# Side-chain substitutions in a minibinder against a *Helicobacter pylori* S protein

A phenylalanine projects from a long helix of the *Helicobacter pylori* type I restriction-modification system S protein, amid a largely hydrophobic surface. This surface was the site for a 65-residue, two-helix minibinder. All structures and binding effects here were predicted by a model, and experiments might show otherwise.

Target sequence: MHKIERLLQTLAPKGVEFRKLGEVCDFQKGKSITKKAVTFGKVPVISGGRQPAYYHNEANRSGETIAISSSGVYAGYVSYWDIPVFLADSFSVSPKQKTLMPKYLFHYLTTQQDAIHATKSTGGIPHVYSKDLQNFLIPIPPLEIQQEIVKILDAFTELNTELNTELKALKSIIKAF

Starting binder: DPESEKILKEFVEEMIKFFIAKLKAEKNGMDPKIAKKIYEAGIREILKIYHKKIWDHFVTVLLSN

Structure prediction before any mutation:
């Protein structure tokens, strides 16, 4: 936190700008695919659920991909992929320019999942449209500050895979009392 | 800064509470697979809450300059 404050004074002395997602991001719809049309493969098919619906042999996205599920009870669910994926009942959100890091955008969108879900259509199956995210506001600090925020939040969300080791140590301490 | 330290302390405290609850449930005869599922659901919820709290704190820091 002190590092971010020092970087702000050096790199953003006039403050940090908020921008509309529509100004700084590209939104791209997935493609419909039926289960019958799926050809077995290694590519996750990202649809309306929180897990891949199928595995296919073609991708329609490569590189860092942020997907938002567009329909169903989990409409607005945000996921991050660094492997080729096929977006189906979902859309991708990507930075328009290098001044916005994909991983920083992912963390922002993750904090917005409830607000994104709240834009859902009423009546029938819930649906989230990328047009309704256009006016969401994101702070755009300099890249070095984005990197520091990402480092902290990545370490925070990766804790689950290492929890048993740390909690085992804490358990041993508590047990000794 | 003090606010981020407070948020991290609260996060660690909540994590420890959930882990202790898992251990107590297992000691009291709960199926370890069931105890693990309940623990993981609680941890996901705590992670969601504190991820947003940390993000919101970053926003206040970004605005205070």
């Amino acid at each position: 936190m002190h590092k971010i404050e020092r970087l702000l004074q050096t790199l953003a002395p006039k403050g940090v700008e908020f921008r509309k997602l529509g100004e700084v991001c590209d939104f791209q719809k997935g493609k419909s695919i039926t289960k019958k049309a799926v050809t077995f493969g290694k590519v996750p098919v990202i649809s309306g659920g929180r897990q891949p619906a199928y595995y296919h042999n073609e991708a329609n996205r490569s590189g860092e991909t942020i997907a938002i599920s567009s329909s169903g009870v989990y409409a607005g669910y945000v996921s991050y992929w660094d492997i080729p994926v096929f977006l189906a009942d979902s859309f991708s959100v990507s930075p328009k320019q290098k001044t916005l890091m994909p991983k920083y955008l992912f963390h922002y969108l993750t904090t917005q999942q409830d607000a994104i879900h709240a834009t859902k259509s009423t009546g029938g199956i819930p649906h989230v449209y990328s047009k309704d995210l256009q006016n969401f506001l994101i702070p755009i600090p300099p890249l070095e500050i984005q990197q520091e925020i990402v480092k902290i939040l990545d370490a925070f969300t990766e804790l689950n895979t290492e929890l048993n080791t740390e909690l085992k140590a804490l358990k041993s301490i508590i047990k000794a009392f | 800064d003090p606010e981020s330290e407070k948020i991290l302390k609260e996060f660690v405290e909540e994590m420890i509470k959930f882990f202790i609850a898992k251990l107590k449930a297992e000691k009291n005869g709960m199926d370890p697979k069931i105890a693990k599922k309940i623990y993981e659901a609680g941890i996901r919820e705590i992670l969601k809450i504190y991820h947003k709290k940390i993000w919101d704190h970053f926003v206040t820091v970004l605005l205070s300059n």

That phenylalanine, target Phe156, initially lay against binder Phe11 on helix 1 and Leu47 and Tyr50 on helix 2. Each trial modified the reference, meaning the best design so far, and was compared with it.

## Trial 1: Positions 19 and 55

This trial changed phenylalanine 19 to lysine and tryptophan 55 to phenylalanine. On helix 1, Phe19 had touched target Leu167 and Lys171; on helix 2, Trp55 had nestled among target Tyr104, His107, Tyr108, Thr111, Pro139, Ile149 and Leu153.

Predicted affinity was essentially unchanged, and the reference stayed. Lys19 made no lasting contact and Phe55 lost Pro139 and Ile149, while binder Lys52 reached target Thr111. The smaller ring apparently filled enough of the pocket.

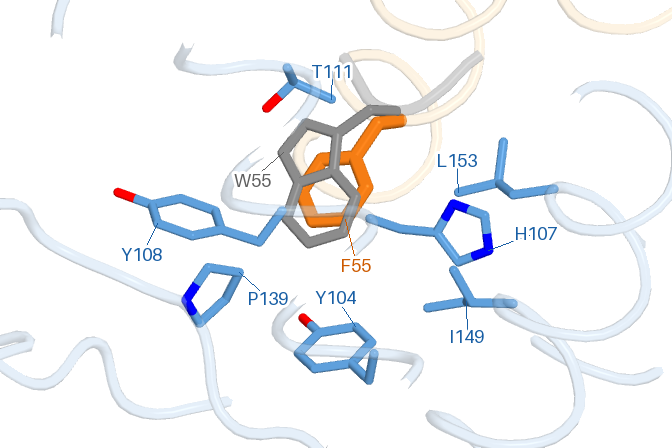
Tryptophan 55 to phenylalanine, with the old side chain gray, the new one orange, and target residues including Tyr104, His107 and Tyr108 blue. Dashes in these pictures mark polar contacts in a single prediction; the description keeps to bonds found in a majority of the models.

## Trial 2: Positions 39 and 54

The substitutions, both on helix 2, were tyrosine 39 to isoleucine and isoleucine 54 to phenylalanine. The original residues had touched target Leu167 and Leu153, respectively.

The variant roughly matched the reference in silico and was not kept. The binder shifted: Ile39 grazed target Glu166, Phe54 met target Phe156 and Phe177, and binder His51 gained packing. Losses at binder Phe11 and Met15 may have offset these gains.

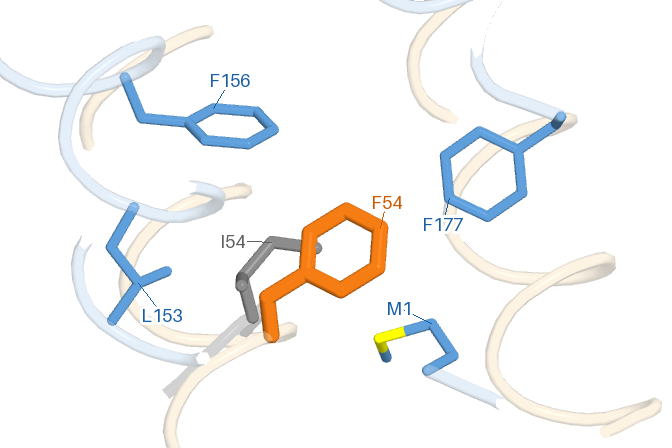
Isoleucine 54 to phenylalanine, with target Leu153, Phe156 and Phe177.

## Trial 3: Position 51

Changing histidine 51 to tyrosine replaced a helix 2 residue that hydrogen-bonded to target His107 and rested against target Thr110.

Predicted affinity decreased sharply, and histidine stayed. The binder could not be placed reliably, leaving its contacts unknown. The longer phenolic side chain may have been too large for the space.

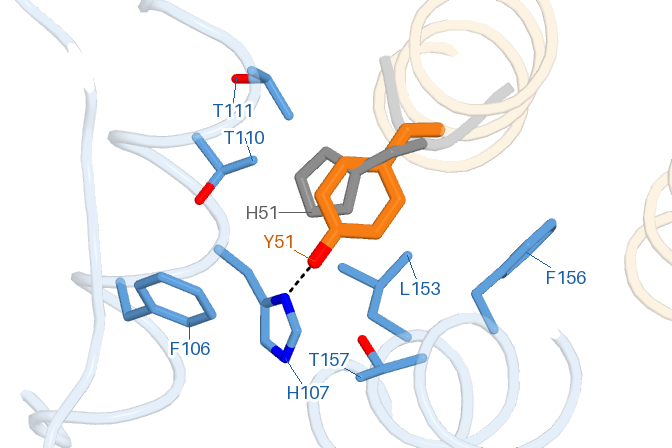
Histidine 51 to tyrosine, with target His107, Thr110 and Phe156.

## Trial 4: Positions 58 and 59

Late in helix 2, phenylalanine 58 to valine was paired with valine 59 to phenylalanine. Phe58 had contacted target Met1, Ile4, Ile149, Ile152 and Leu153, whereas Val59 only brushed target Phe18 and Pro139.

The pair greatly underperformed in silico and was dropped. No dependable binding arrangement emerged. Moving the ring may have opened a cavity, crowded the neighboring surface, or both.

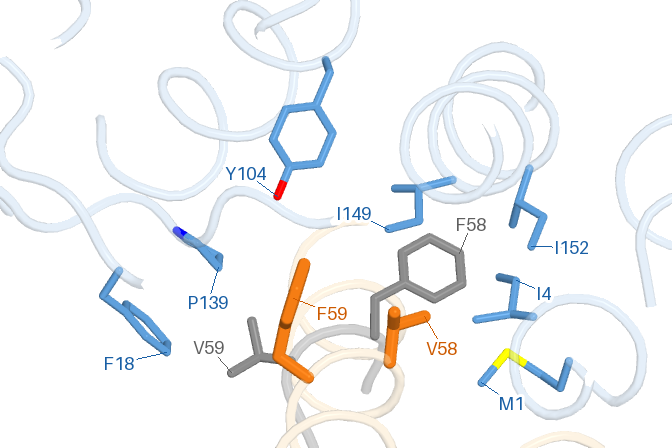
Phenylalanine 58 to valine and valine 59 to phenylalanine, with target Ile4, Phe18, Pro139 and Ile149.

## Trial 5: Position 47

The substitution was leucine 47 to phenylalanine, where helix 2 lay against target Phe156 and Asn160.

Predicted affinity increased greatly, making this variant the reference. Phe47 kept both partners and added target Thr157. Binder Arg44 and His51 reached target Arg50 and Phe156, respectively, although binder Phe58 lost target Leu153. The broad ring probably filled the space beside Phe156 more completely.

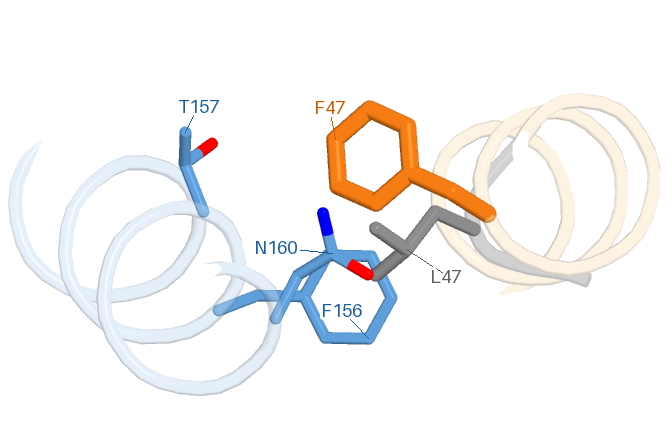
Leucine 47 to phenylalanine, with target Phe156, Thr157 and Asn160.

## Trial 6: Positions 19 and 44

This trial combined phenylalanine 19 to valine with arginine 44 to lysine. Phe19 had spanned target Leu167 and Lys171, while Arg44, on helix 2, touched the similarly charged target Arg50.

Predicted affinity decreased, and neither substitution was kept. Val19 reached only Leu167, Lys44 had no stable partner, and helix 1 packing rearranged. Lost hydrophobic coverage was an incomplete explanation, since trial 1 had tolerated removing Phe19, and the two effects could not be separated.

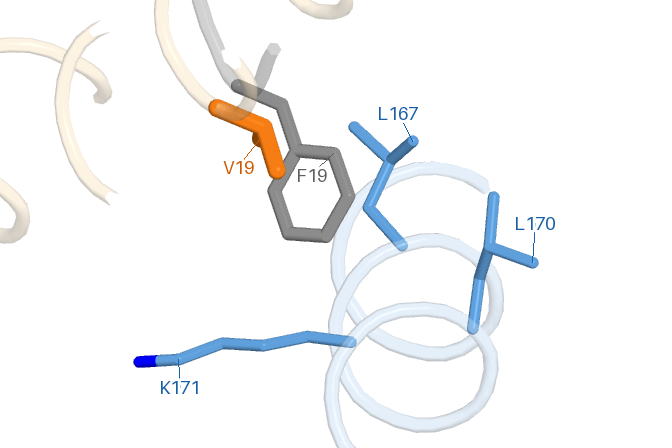
Phenylalanine 19 to valine, with target Leu167, Leu170 and Lys171.

## Trial 7: Position 12

On helix 1, valine 12 to phenylalanine enlarged a residue that touched target Leu163.

The variant underperformed in silico and was set aside. Phe12 added target Leu159, while binder Phe11 moved from that leucine to Leu163. The adjacent rings may have competed for one surface.

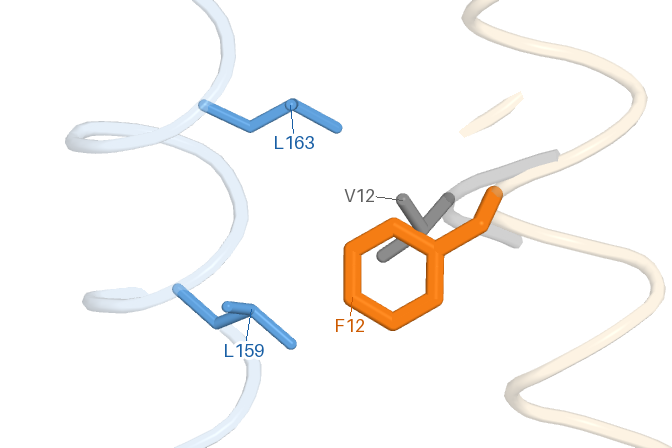
Valine 12 to phenylalanine, with target Leu159 and Leu163.

## Trial 8: Position 51

Next came histidine 51 to leucine. In the reference, the histidine hydrogen-bonded to target His107 and touched target Thr110 and Phe156.

Predicted affinity held about level, so the reference stood. Leu51 lost His107 but contacted target Thr110, Thr111 and Phe156, suggesting that nonpolar packing could replace the hydrogen bond.

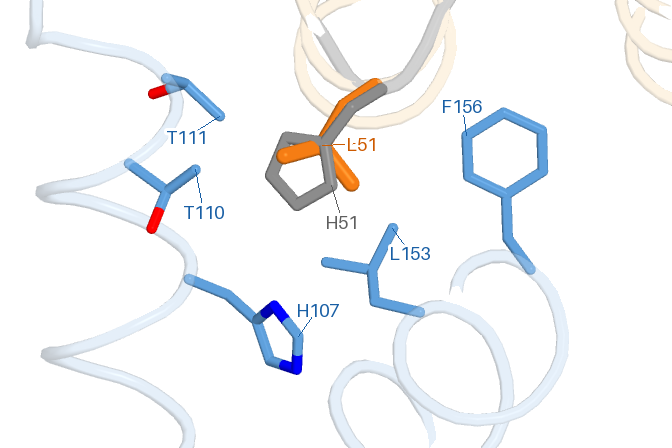
Histidine 51 to leucine, with target His107, Thr110, Thr111 and Phe156.

## Trial 9: Position 51

Histidine 51 to isoleucine altered the same contacts with target His107, Thr110 and Phe156.

Predicted affinity decreased, and histidine remained. Ile51 touched only Phe156, and binder Phe11 and Val12 lost packing. Unlike leucine, isoleucine branches next to the backbone, a shape that probably fitted this space less well.

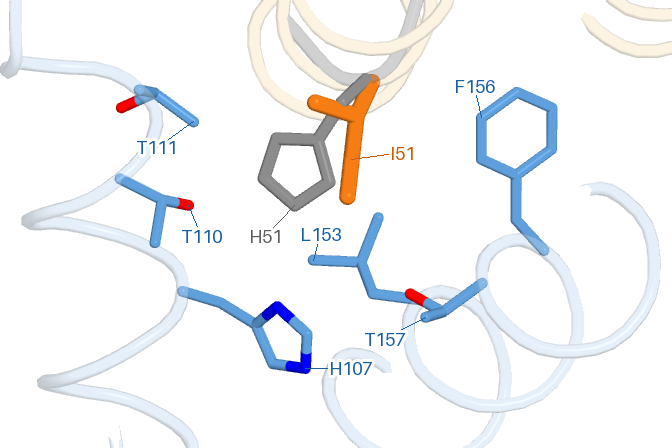
Histidine 51 to isoleucine, with target His107, Thr110 and Phe156.

## Trial 10: Positions 48 and 54

Helix 2 received lysine 48 to phenylalanine and isoleucine 54 to valine. Lys48 had formed a salt bridge with target Asp114, and Ile54 had touched target Leu153 and Phe156.

In silico, the pair underperformed and was discarded. Phe48 lay against target Thr110 and Gln113, and Val54 kept the isoleucine's partners. Binder Tyr39 gained a hydrogen bond to target Asn164, while binder Phe11 lost target Leu159. The missing salt bridge was a plausible cause, though it was not tested alone.

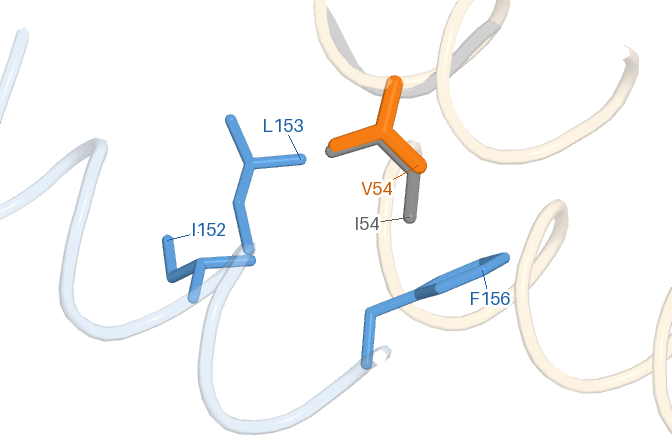
Isoleucine 54 to valine, with target Ile152, Leu153 and Phe156.

## Trial 11: Position 22

Lysine 22 to tyrosine changed a helix 1 residue whose positive charge sat near target Lys171.

The variant outperformed the reference in silico and replaced it. Tyr22 rested against Lys171, and binder Phe19 gained target Leu170. The neutral ring probably relieved repulsion while offering a surface for the target lysine's hydrocarbon chain.

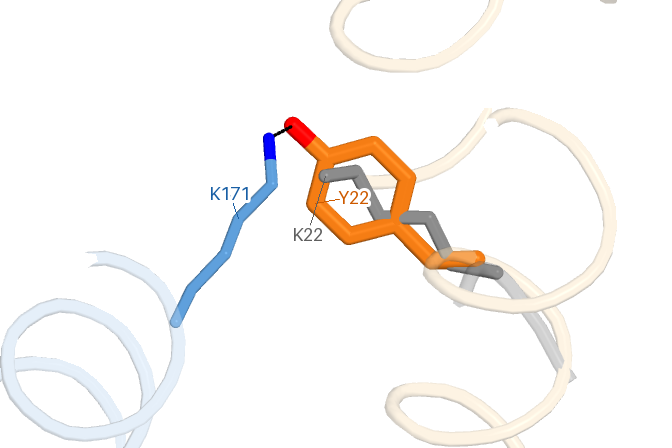
Lysine 22 to tyrosine, with target Lys171.

## Trial 12: Positions 44 and 62

Arginine 44 to lysine accompanied leucine 62 to phenylalanine. Arg44 had touched target Arg50; Leu62, near the end of helix 2, had contacted target Leu8, Val16, Pro139 and Pro141.

Predicted affinity barely moved, and neither was adopted. Lys44 stayed near Arg50 without packing against it, while Phe62 added target Ile145 and Ile149. The pocket apparently had room for a ring, although opposing effects could have cancelled.

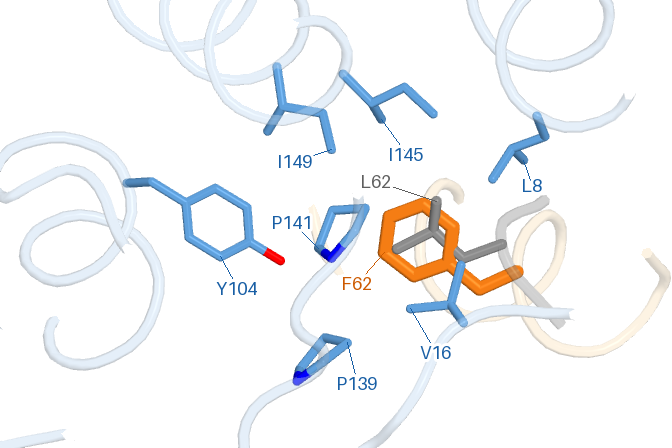
Leucine 62 to phenylalanine, with target Leu8, Val16, Pro139, Pro141, Ile145 and Ile149.

## Trial 13: Positions 4 and 8

Early in helix 1, the substitutions were serine 4 to isoleucine and leucine 8 to phenylalanine. In the reference, binder Ser4 lacked a consistent partner and binder Leu8 touched target Phe156.

Predicted affinity increased, and both entered the reference. Binder Ile4 met target Ile152, and Phe8 covered target Ile152, Ala155, Phe156 and Leu159, the last also reached by binder Val12. Together they probably extended the hydrophobic interface, though neither could be credited alone.

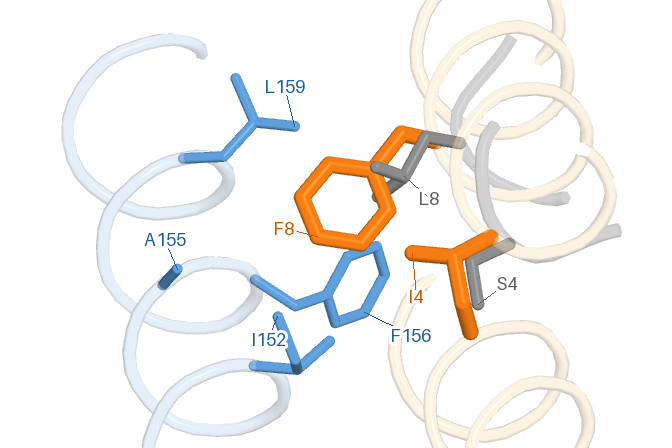
Serine 4 to isoleucine and leucine 8 to phenylalanine, with target Ile152, Ala155, Phe156 and Leu159.

## Trial 14: Position 63

Leucine 63 to alanine shortened a helix 2 side chain that touched target Phe18.

The variant performed much like the reference in silico and was not retained. Ala63 made no persistent contact, suggesting that this peripheral interaction contributed little.

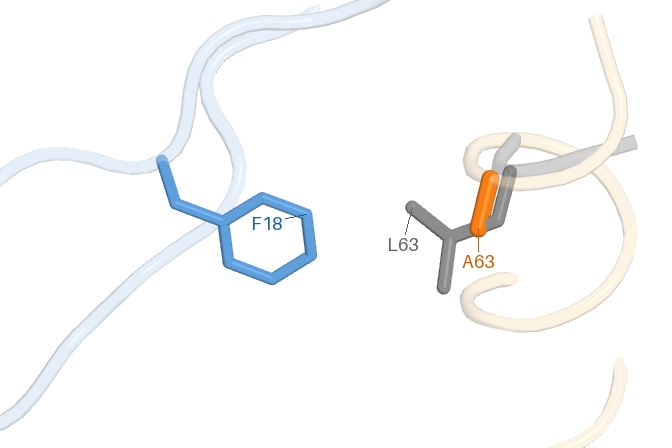
Leucine 63 to alanine, with target Phe18.

## Trial 15: Position 58

Phenylalanine 58 to methionine replaced a ring lying against target Ile4, Ile149 and Ile152.

Predicted affinity was about the same, leaving the reference in place. Met58 kept only Ile149, but binder His51 gained target Leu153 and binder Leu62 gained target Ile149. A flexible hydrophobic chain, helped by this repacking, apparently sufficed.

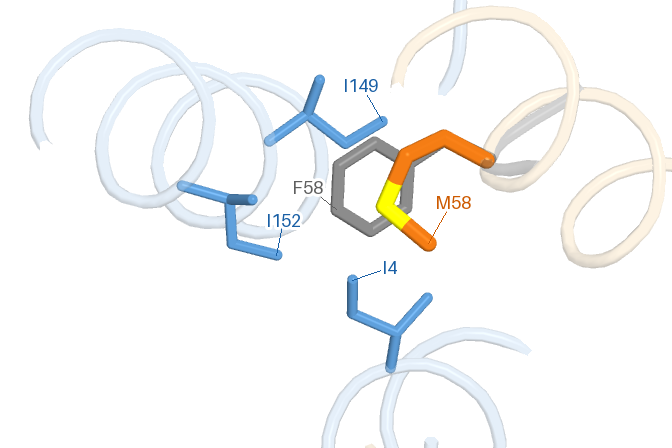
Phenylalanine 58 to methionine, with target Ile4, Ile149 and Ile152.

## The resulting design and the target's preferences

The best design came from trial 13. Carrying Ile4, Phe8, Tyr22 and Phe47, it far outperformed the start in silico, with a confidently predicted interface.

Final binder: DPEIEKIFKEFVEEMIKFFIAYLKAEKNGMDPKIAKKIYEAGIREIFKIYHKKIWDHFVTVLLSN

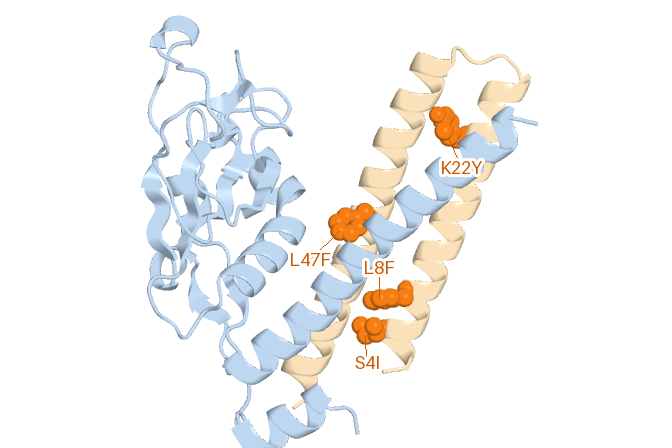
The final complex, with the target pale blue, the binder pale orange, and side chains differing from the start as orange spheres.

The predictions favored hydrophobic coverage around target Phe156, most clearly by phenylalanine at binder position 47, and also by the Ile4 and Phe8 pair. Near target Lys171 they preferred tyrosine to lysine at binder position 22. The best model also had salt bridges from binder Glu26 and Lys48 to target Lys171 and Asp114, respectively.

Along binder helix 2, the predictions accepted histidine or leucine at 51, an aromatic ring at 55, and sizeable hydrophobic residues at 58 and 62, while Leu63 appeared dispensable. They disfavored tyrosine or isoleucine at 51, phenylalanine at 12, and swapping residues 58 and 59, as well as the pairings of Val19 with Lys44 and Phe48 with Val54.